# Reading a minibinder's interface with a thioesterase

The target is a thioesterase from Actinomycetes, possibly a single domain of it: MRRRVPFSDVDMHGHVHNGVYCSYAETAINEFLREEGLTERFDPRADAHGVVYHVKRIELDYEGSAGFDDVLDLAAAVHRVGNSSLTFSVAVTRAEDGAPVARAEVVWVCVDPGKGRPRPLPEPTRKALAAVRGPERPAETEAPRRRNEER

The starting design is a 93-residue minibinder: SVHTITISTDDIELVLTVERDDAGRSRLDLHIRFGPTGLTLRLRQTHPFSLDELRSALRGARDQMRRNATSEEGRAEAEAFRERSLELIDALQ

Computed backbone of the complex, before any changes:
């Protein structure tokens, strides 16, 4: 999606706040889900199979600058689908020249509404995410044992 | 040079590292874990940046701390971070 940086997104020195990039990442994720017809699976008011989702982790790599009236391309994708977690990747680039501005990784955790304990993703939701997921990278650090395989 | 800000309370764990070399190139690495929710935020900035960009990044981090504070202590830590970050900016000039 594209977003022009409004005056309200910048500080008095003309730079986009890092908190705004978190909001850009969330907006890009929500728009991705809307475009793929998945919004209701994650809307707590739409009975998302008896679970809710909490943001567990946001990692933001700030790769360049953006200011007022810059046009940004926000591209979200499903990076990983875990047992109780869902990871999105977001790339933020300047639309004019493709320059990198930021990259985000956002982890959602599927939980029981009443208790807040992690729950497996509902199977219909898992299948829907598999259909729209981008290329998945191998989990190279997921060794079955923690022993010395590095030698 | 390396500058570090650390806050460790029940409401927040925060480590900010700013490295600046003699050529004026800088790196910023900020980790925040919000205690009540377990939410973690990491901000890394590894491109060359101005002091104005650093100010903007630190102000945004303080605003995130305020938005995620669930107690009076957490709000006070956001203000303490703001004050420490201003001192850090002055030291880098």

The site includes a target strand, H54 to Y62, and nearby helix residues such as N18, G19 and C22. The binder's fourth strand pairs with that strand, while its first helix lies near N18. All structures and binding effects here, however plausible, come from computation and not from measurement.

Substitutions always refer to the binder. Each mutant is built on and compared with the template, the best design so far.

## The paired strand

Binder R44 forms salt bridges with target E59 and D61 and backbone hydrogen bonds with L60 and Y62. After R44Q, does predicted binding go down?

Yes, steeply, and no reliable pose emerges. Glutamine can make the same backbone bonds but has no charge, so the salt bridges are probably the critical loss.

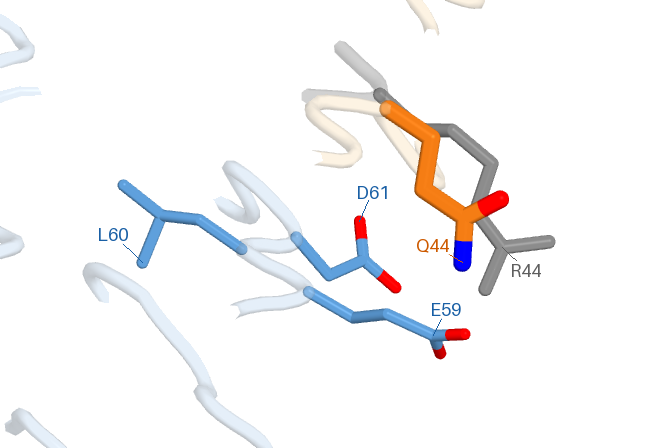
R44Q near target E59, L60 and D61, with the old side chain gray, the new one orange and target residues blue. Here and below, any dashes link polar atoms that lie close in one sampled model; the text follows the consensus of the predictions, so the two can differ.

Besides R44, the binder uses L43 against target N18, L60 and Y62, E53 against H15, and Q64 against G19. If it carried L43K, R44W, E53R and Q64Y, would binding strengthen?

No, it is predicted to weaken greatly, leaving the placement uncertain. Losing R44 again could be enough, though the four effects cannot be separated.

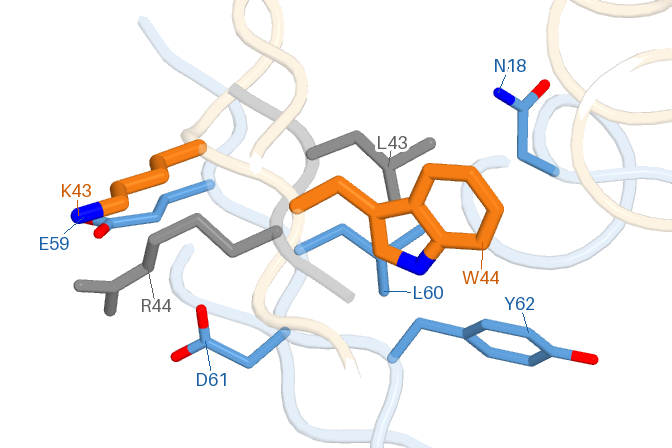
R44W and L43K, laid onto the earlier pose, near target N18, E59, L60, D61 and Y62.

Is L43F, enlarging the leucine that lies against target N18, L60 and Y62, harmful or helpful?

Helpful, by prediction, and this mutant becomes the template. F43 contacts target C22 and L60, while binder H47 lets go of E63. The ring probably fills this largely nonpolar space better than leucine.

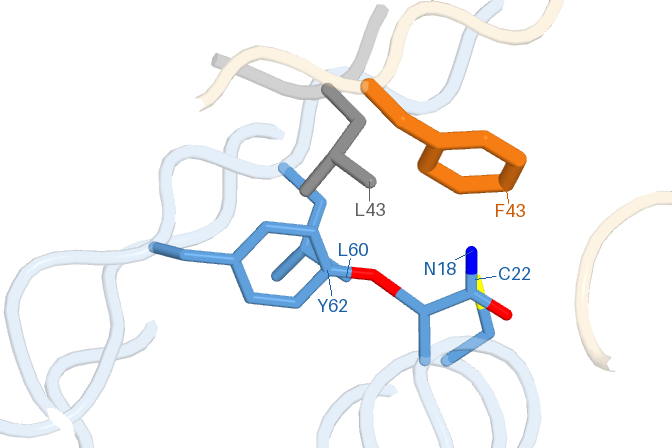
L43F among target N18, C22, L60 and Y62.

Does F43K, replacing the ring against target C22 and L60, strengthen binding?

No, modelled binding is far weaker and the complex has no dependable arrangement. Burying a charge among nonpolar groups is likely costly, which may also have hurt the earlier mutant containing K43.

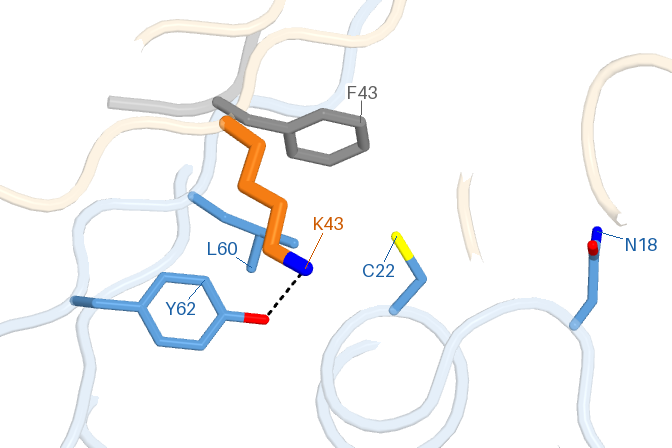
F43K among target N18, C22, L60 and Y62.

## The helix and its surroundings

Binder H47 rests on target Y62, S56 hydrogen-bonds to D11, and G60 grazes N18 and G19; binder E13 has no lasting contact. After E13S, H47I, S56D and G60A, does binding fall?

Yes, the predicted fall is large. I47 meets target E63, A60 grazes G19, and D56 sits near the like-charged D11. Binder R44 gains packing on D61, but E53 leaves H15 and A57 loses its backbone bond to N18. Repulsion may loosen the helix, although no substitution is tested alone.

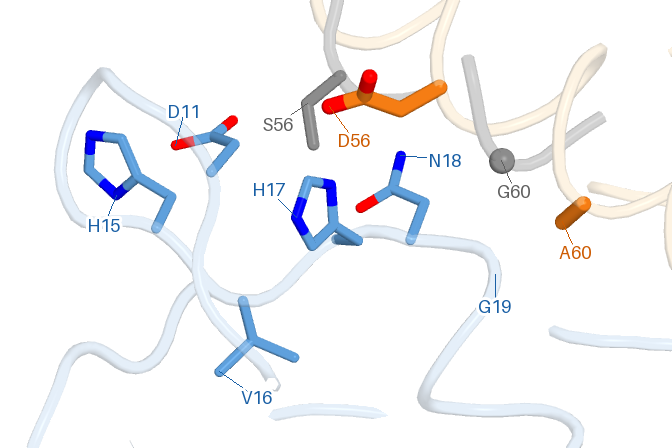
S56D and G60A near target D11, H17, N18 and G19.

Binder D52 touches and hydrogen-bonds to target H13. Would D52E make binding stronger?

No, computed binding stays about the same, so the template keeps D52. Glutamate preserves both interactions, suggesting that either acid fits, though binder A57 loses its bond to N18.

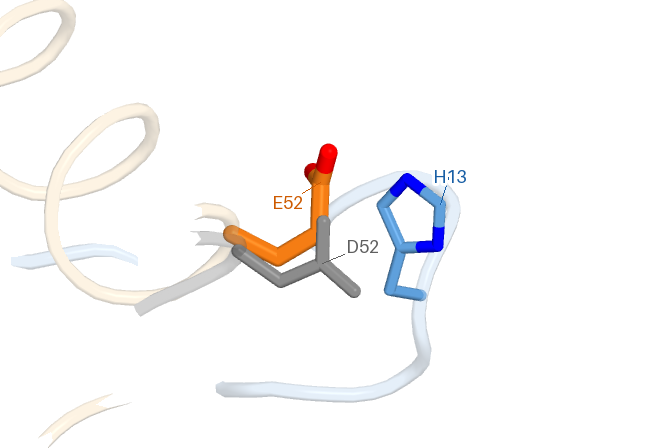
D52E beside target H13.

## The middle of the strand

Binder L41 lies against target I58. Is L41R harmful or helpful to the complex?

Very harmful in the prediction, which finds no convincing pose. Arginine presumably forces a charge into a hydrophobic contact beside the strand pairing.

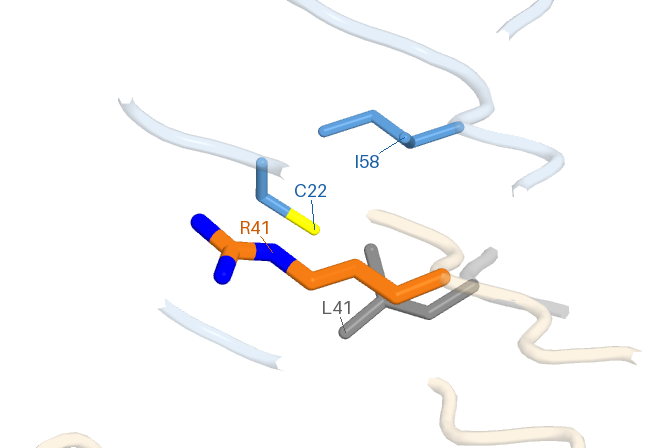
L41R near target C22 and I58.

Binder R42 makes backbone hydrogen bonds with target I58 and L60 and leans on E59. Does R42M strengthen binding?

No, binding is expected to be much weaker, with no trustworthy placement. Methionine could keep the backbone bonds, so the contacts do not fully explain this. Positive charge near E59 may matter even without a salt bridge.

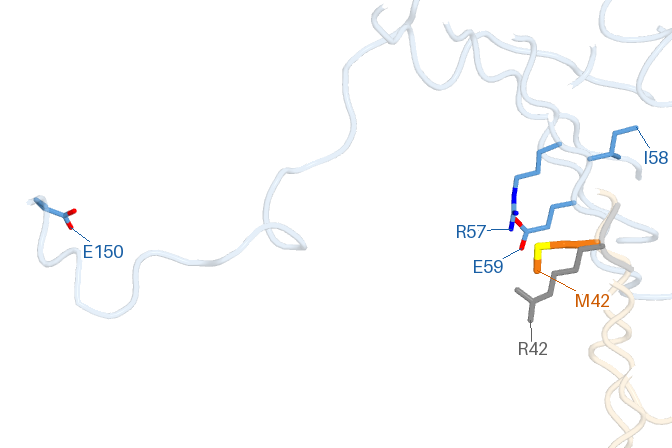
R42M near target R57, I58 and E59.

## Along the helix face

Binder Q45 touches target Y62, S56 hydrogen-bonds to D11, and the backbone of A57 bonds to N18; binder D10 has no persistent contact. After D10G, Q45S, S56D and A57L, does binding go down?

No, predicted binding rises greatly, and all four enter the template. The pose shifts. S45 still touches Y62, L57 packs against N18, and D56 touches and hydrogen-bonds to target H17 despite remaining near D11. Binder F49 gains N18 and Y62, and Q64 gains I58, while D52 and E53 leave H13 and H15.

Better packing around N18 may drive the gain, but the credit belongs to the group. S56D has now appeared in both a loss and a gain, so its effect may depend on its neighbors.

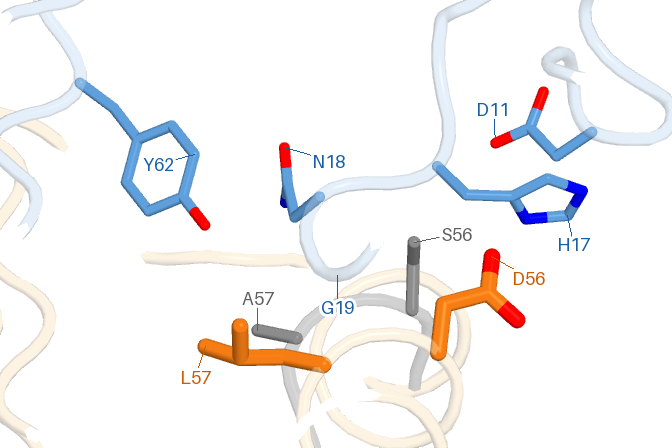
S56D and A57L near target D11, H17, N18 and Y62, with the old binder laid onto the new pose.

Binder R67 only brushes target E26. If the binder carried R67S, would it hold more tightly?

No, the modelled hold is far weaker. S67 makes no lasting contact. Binder T46 gains hydrogen bonding to the backbone of Y62, but F49 loses N18, Q64 loses I58, and D56 loses its bond to H17. Attraction to E26 may steady the helix more than the faint contact suggests.

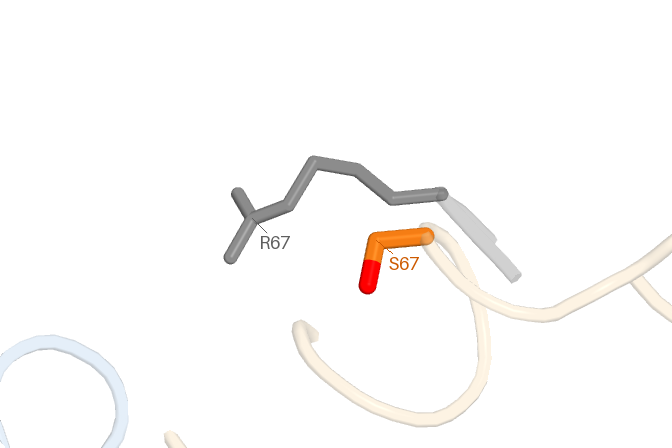
R67S, with the old binder laid onto the new pose and no target residue near enough to draw.

Binder N68 hydrogen-bonds to the backbone of target V55. Is N68A harmful or helpful?

Neither: the prediction is roughly neutral, and N68 stays. Alanine gives up the contact, so this bond probably adds little over hydrogen bonding to water.

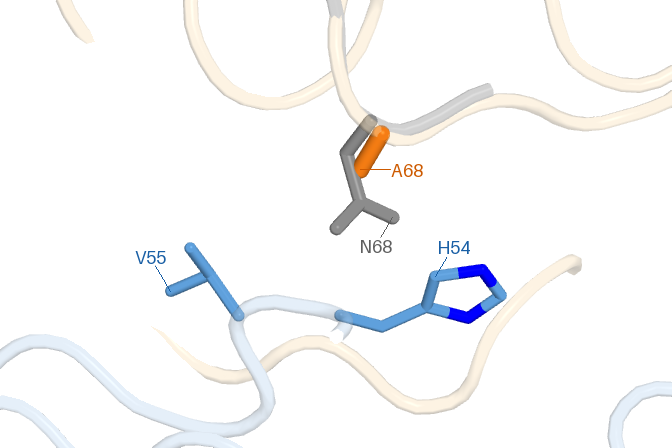
N68A near target H54 and V55.

Binder S45 touches target Y62, D56 bonds to H17 near D11, L57 covers N18, and R67 brushes E26. Do S45G, D56Y, L57D and R67L together strengthen binding?

No, computed binding drops sharply and no credible pose remains. Glycine may loosen the strand, tyrosine may crowd H17, aspartate puts charge at a packing position, and R67 is lost again. Any of these could contribute.

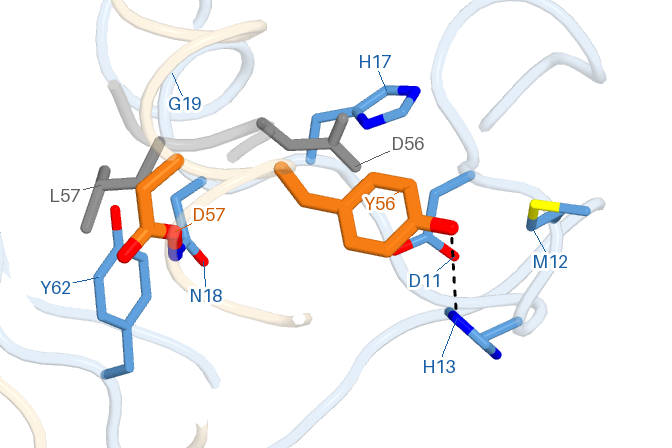
D56Y and L57D near target D11, H17, N18 and Y62.

Binder E53 grazes target H15 and N18, and G60 grazes G19; binder D11 and A91 have no regular contact. After D11H, E53Q, G60A and A91R, does binding decline?

No, it is predicted to improve, and the template takes all four. A60 now packs on G19, Q53 grazes N18, and binder H11 and R91 stay clear. Alanine may fill a small gap and steady the helix, while the added net positive charge may suit the target's acidic residues. Neither idea is isolated, and G60A also belonged to an earlier losing group.

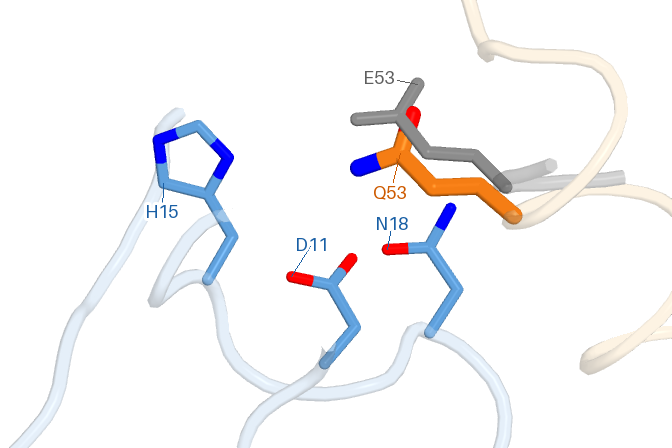
E53Q near target D11, H15 and N18.

## Where strand and helix meet the target

Binder L39 contacts target V55 and K56, L41 and Q64 contact I58, and L57 contacts N18. Would L39F, L41F, L57F and Q64M make binding stronger?

No, the expected binding is much weaker. The three rings keep the leucines' partners, F39 adds I58, and F41 and M64 reach C22, which binder F43 loses. The extra bulk may crowd F43 out: more contacts need not mean a better fit.

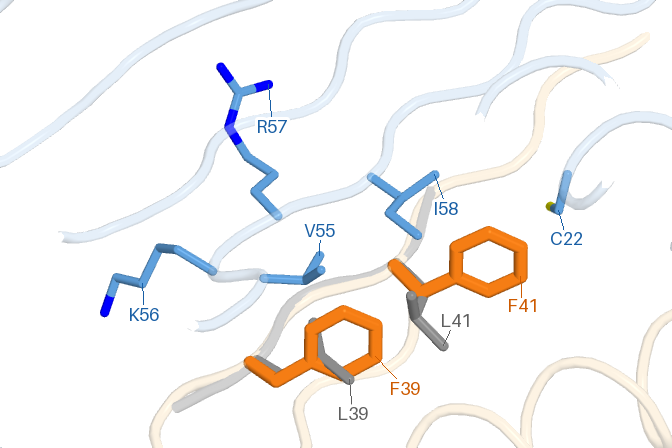
L39F and L41F near target C22, V55, K56 and I58.

Binder T46, in the loop after the strand, lightly touches target Y62. Is T46S harmful or helpful?

Neither, as modelled, so T46 is retained. Serine makes the same faint contact, suggesting that the missing methyl group does little.

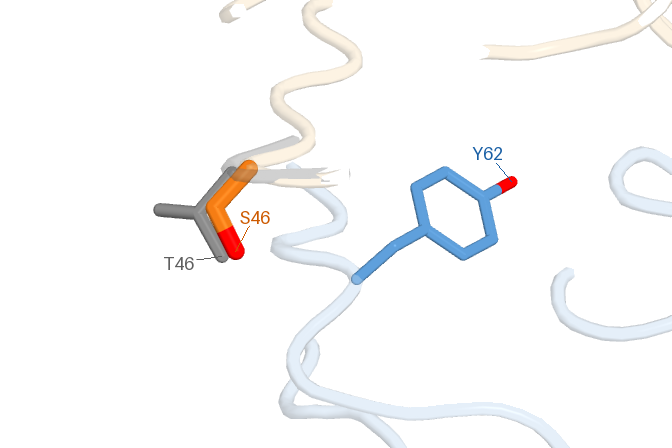
T46S beside target Y62.

Binder Q53 just reaches target N18. Does Q53Y strengthen binding?

No, predicted binding weakens, and the template keeps Q53. Y53 and binder D56 both pack on N18, and the backbone of G38 bonds to target K56, but F43 again loses C22. The ring may nudge the binder away from a more valuable contact.

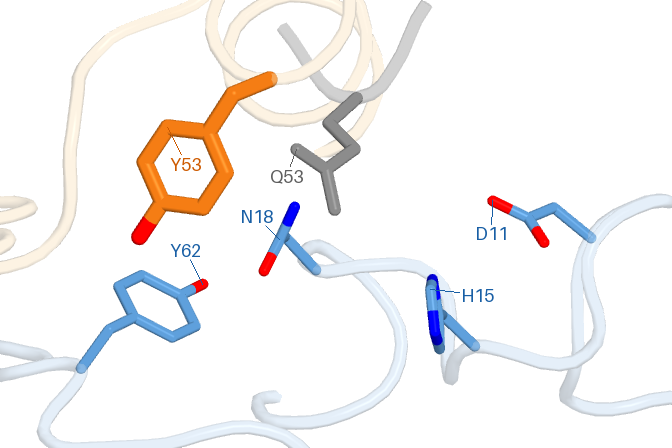
Q53Y near target D11, H15, N18 and Y62.

## What the target wants

The best design carries D10G, D11H, L43F, Q45S, E53Q, S56D, A57L, G60A and A91R. It has a confidently modelled interface and is predicted to bind far better than the start.

Its sequence is: SVHTITISTGHIELVLTVERDDAGRSRLDLHIRFGPTGLTLRFRSTHPFSLDQLRDLLRAARDQMRRNATSEEGRAEAEAFRERSLELIDRLQ

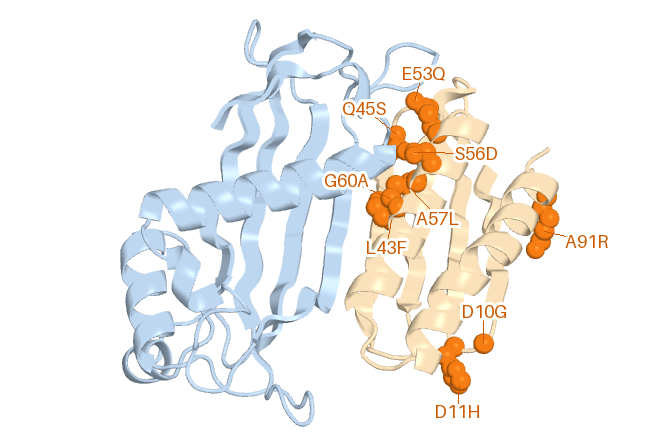
The final complex, with the target pale blue, the binder pale orange and side chains that differ from the start as orange spheres.

The predictions favor a paired strand, with the backbones of binder T40, R42 and R44 bonded to target K56, I58, L60 and Y62. On one face they favor arginine at 42 and 44, beside target E59 and D61. On the other they favor hydrophobic side chains: L39 against V55 and K56, L41 against I58, and F43 against C22, L60 and Y62.

Binder F49 adds packing on target N18 and Y62. Along the helix, the favored design sets D56 against H17, L57 against N18 and a small A60 against G19, though these were only tested in groups. Q64 rests on I58, and R67 forms a salt bridge with E26 in the final model. Positions 46, 52 and 68 tolerate the changes tried.

The predictions argue against positive charge at 41 or 43, against giving up the arginines at 42, 44 or 67, and against added bulk that parts F43 from target C22.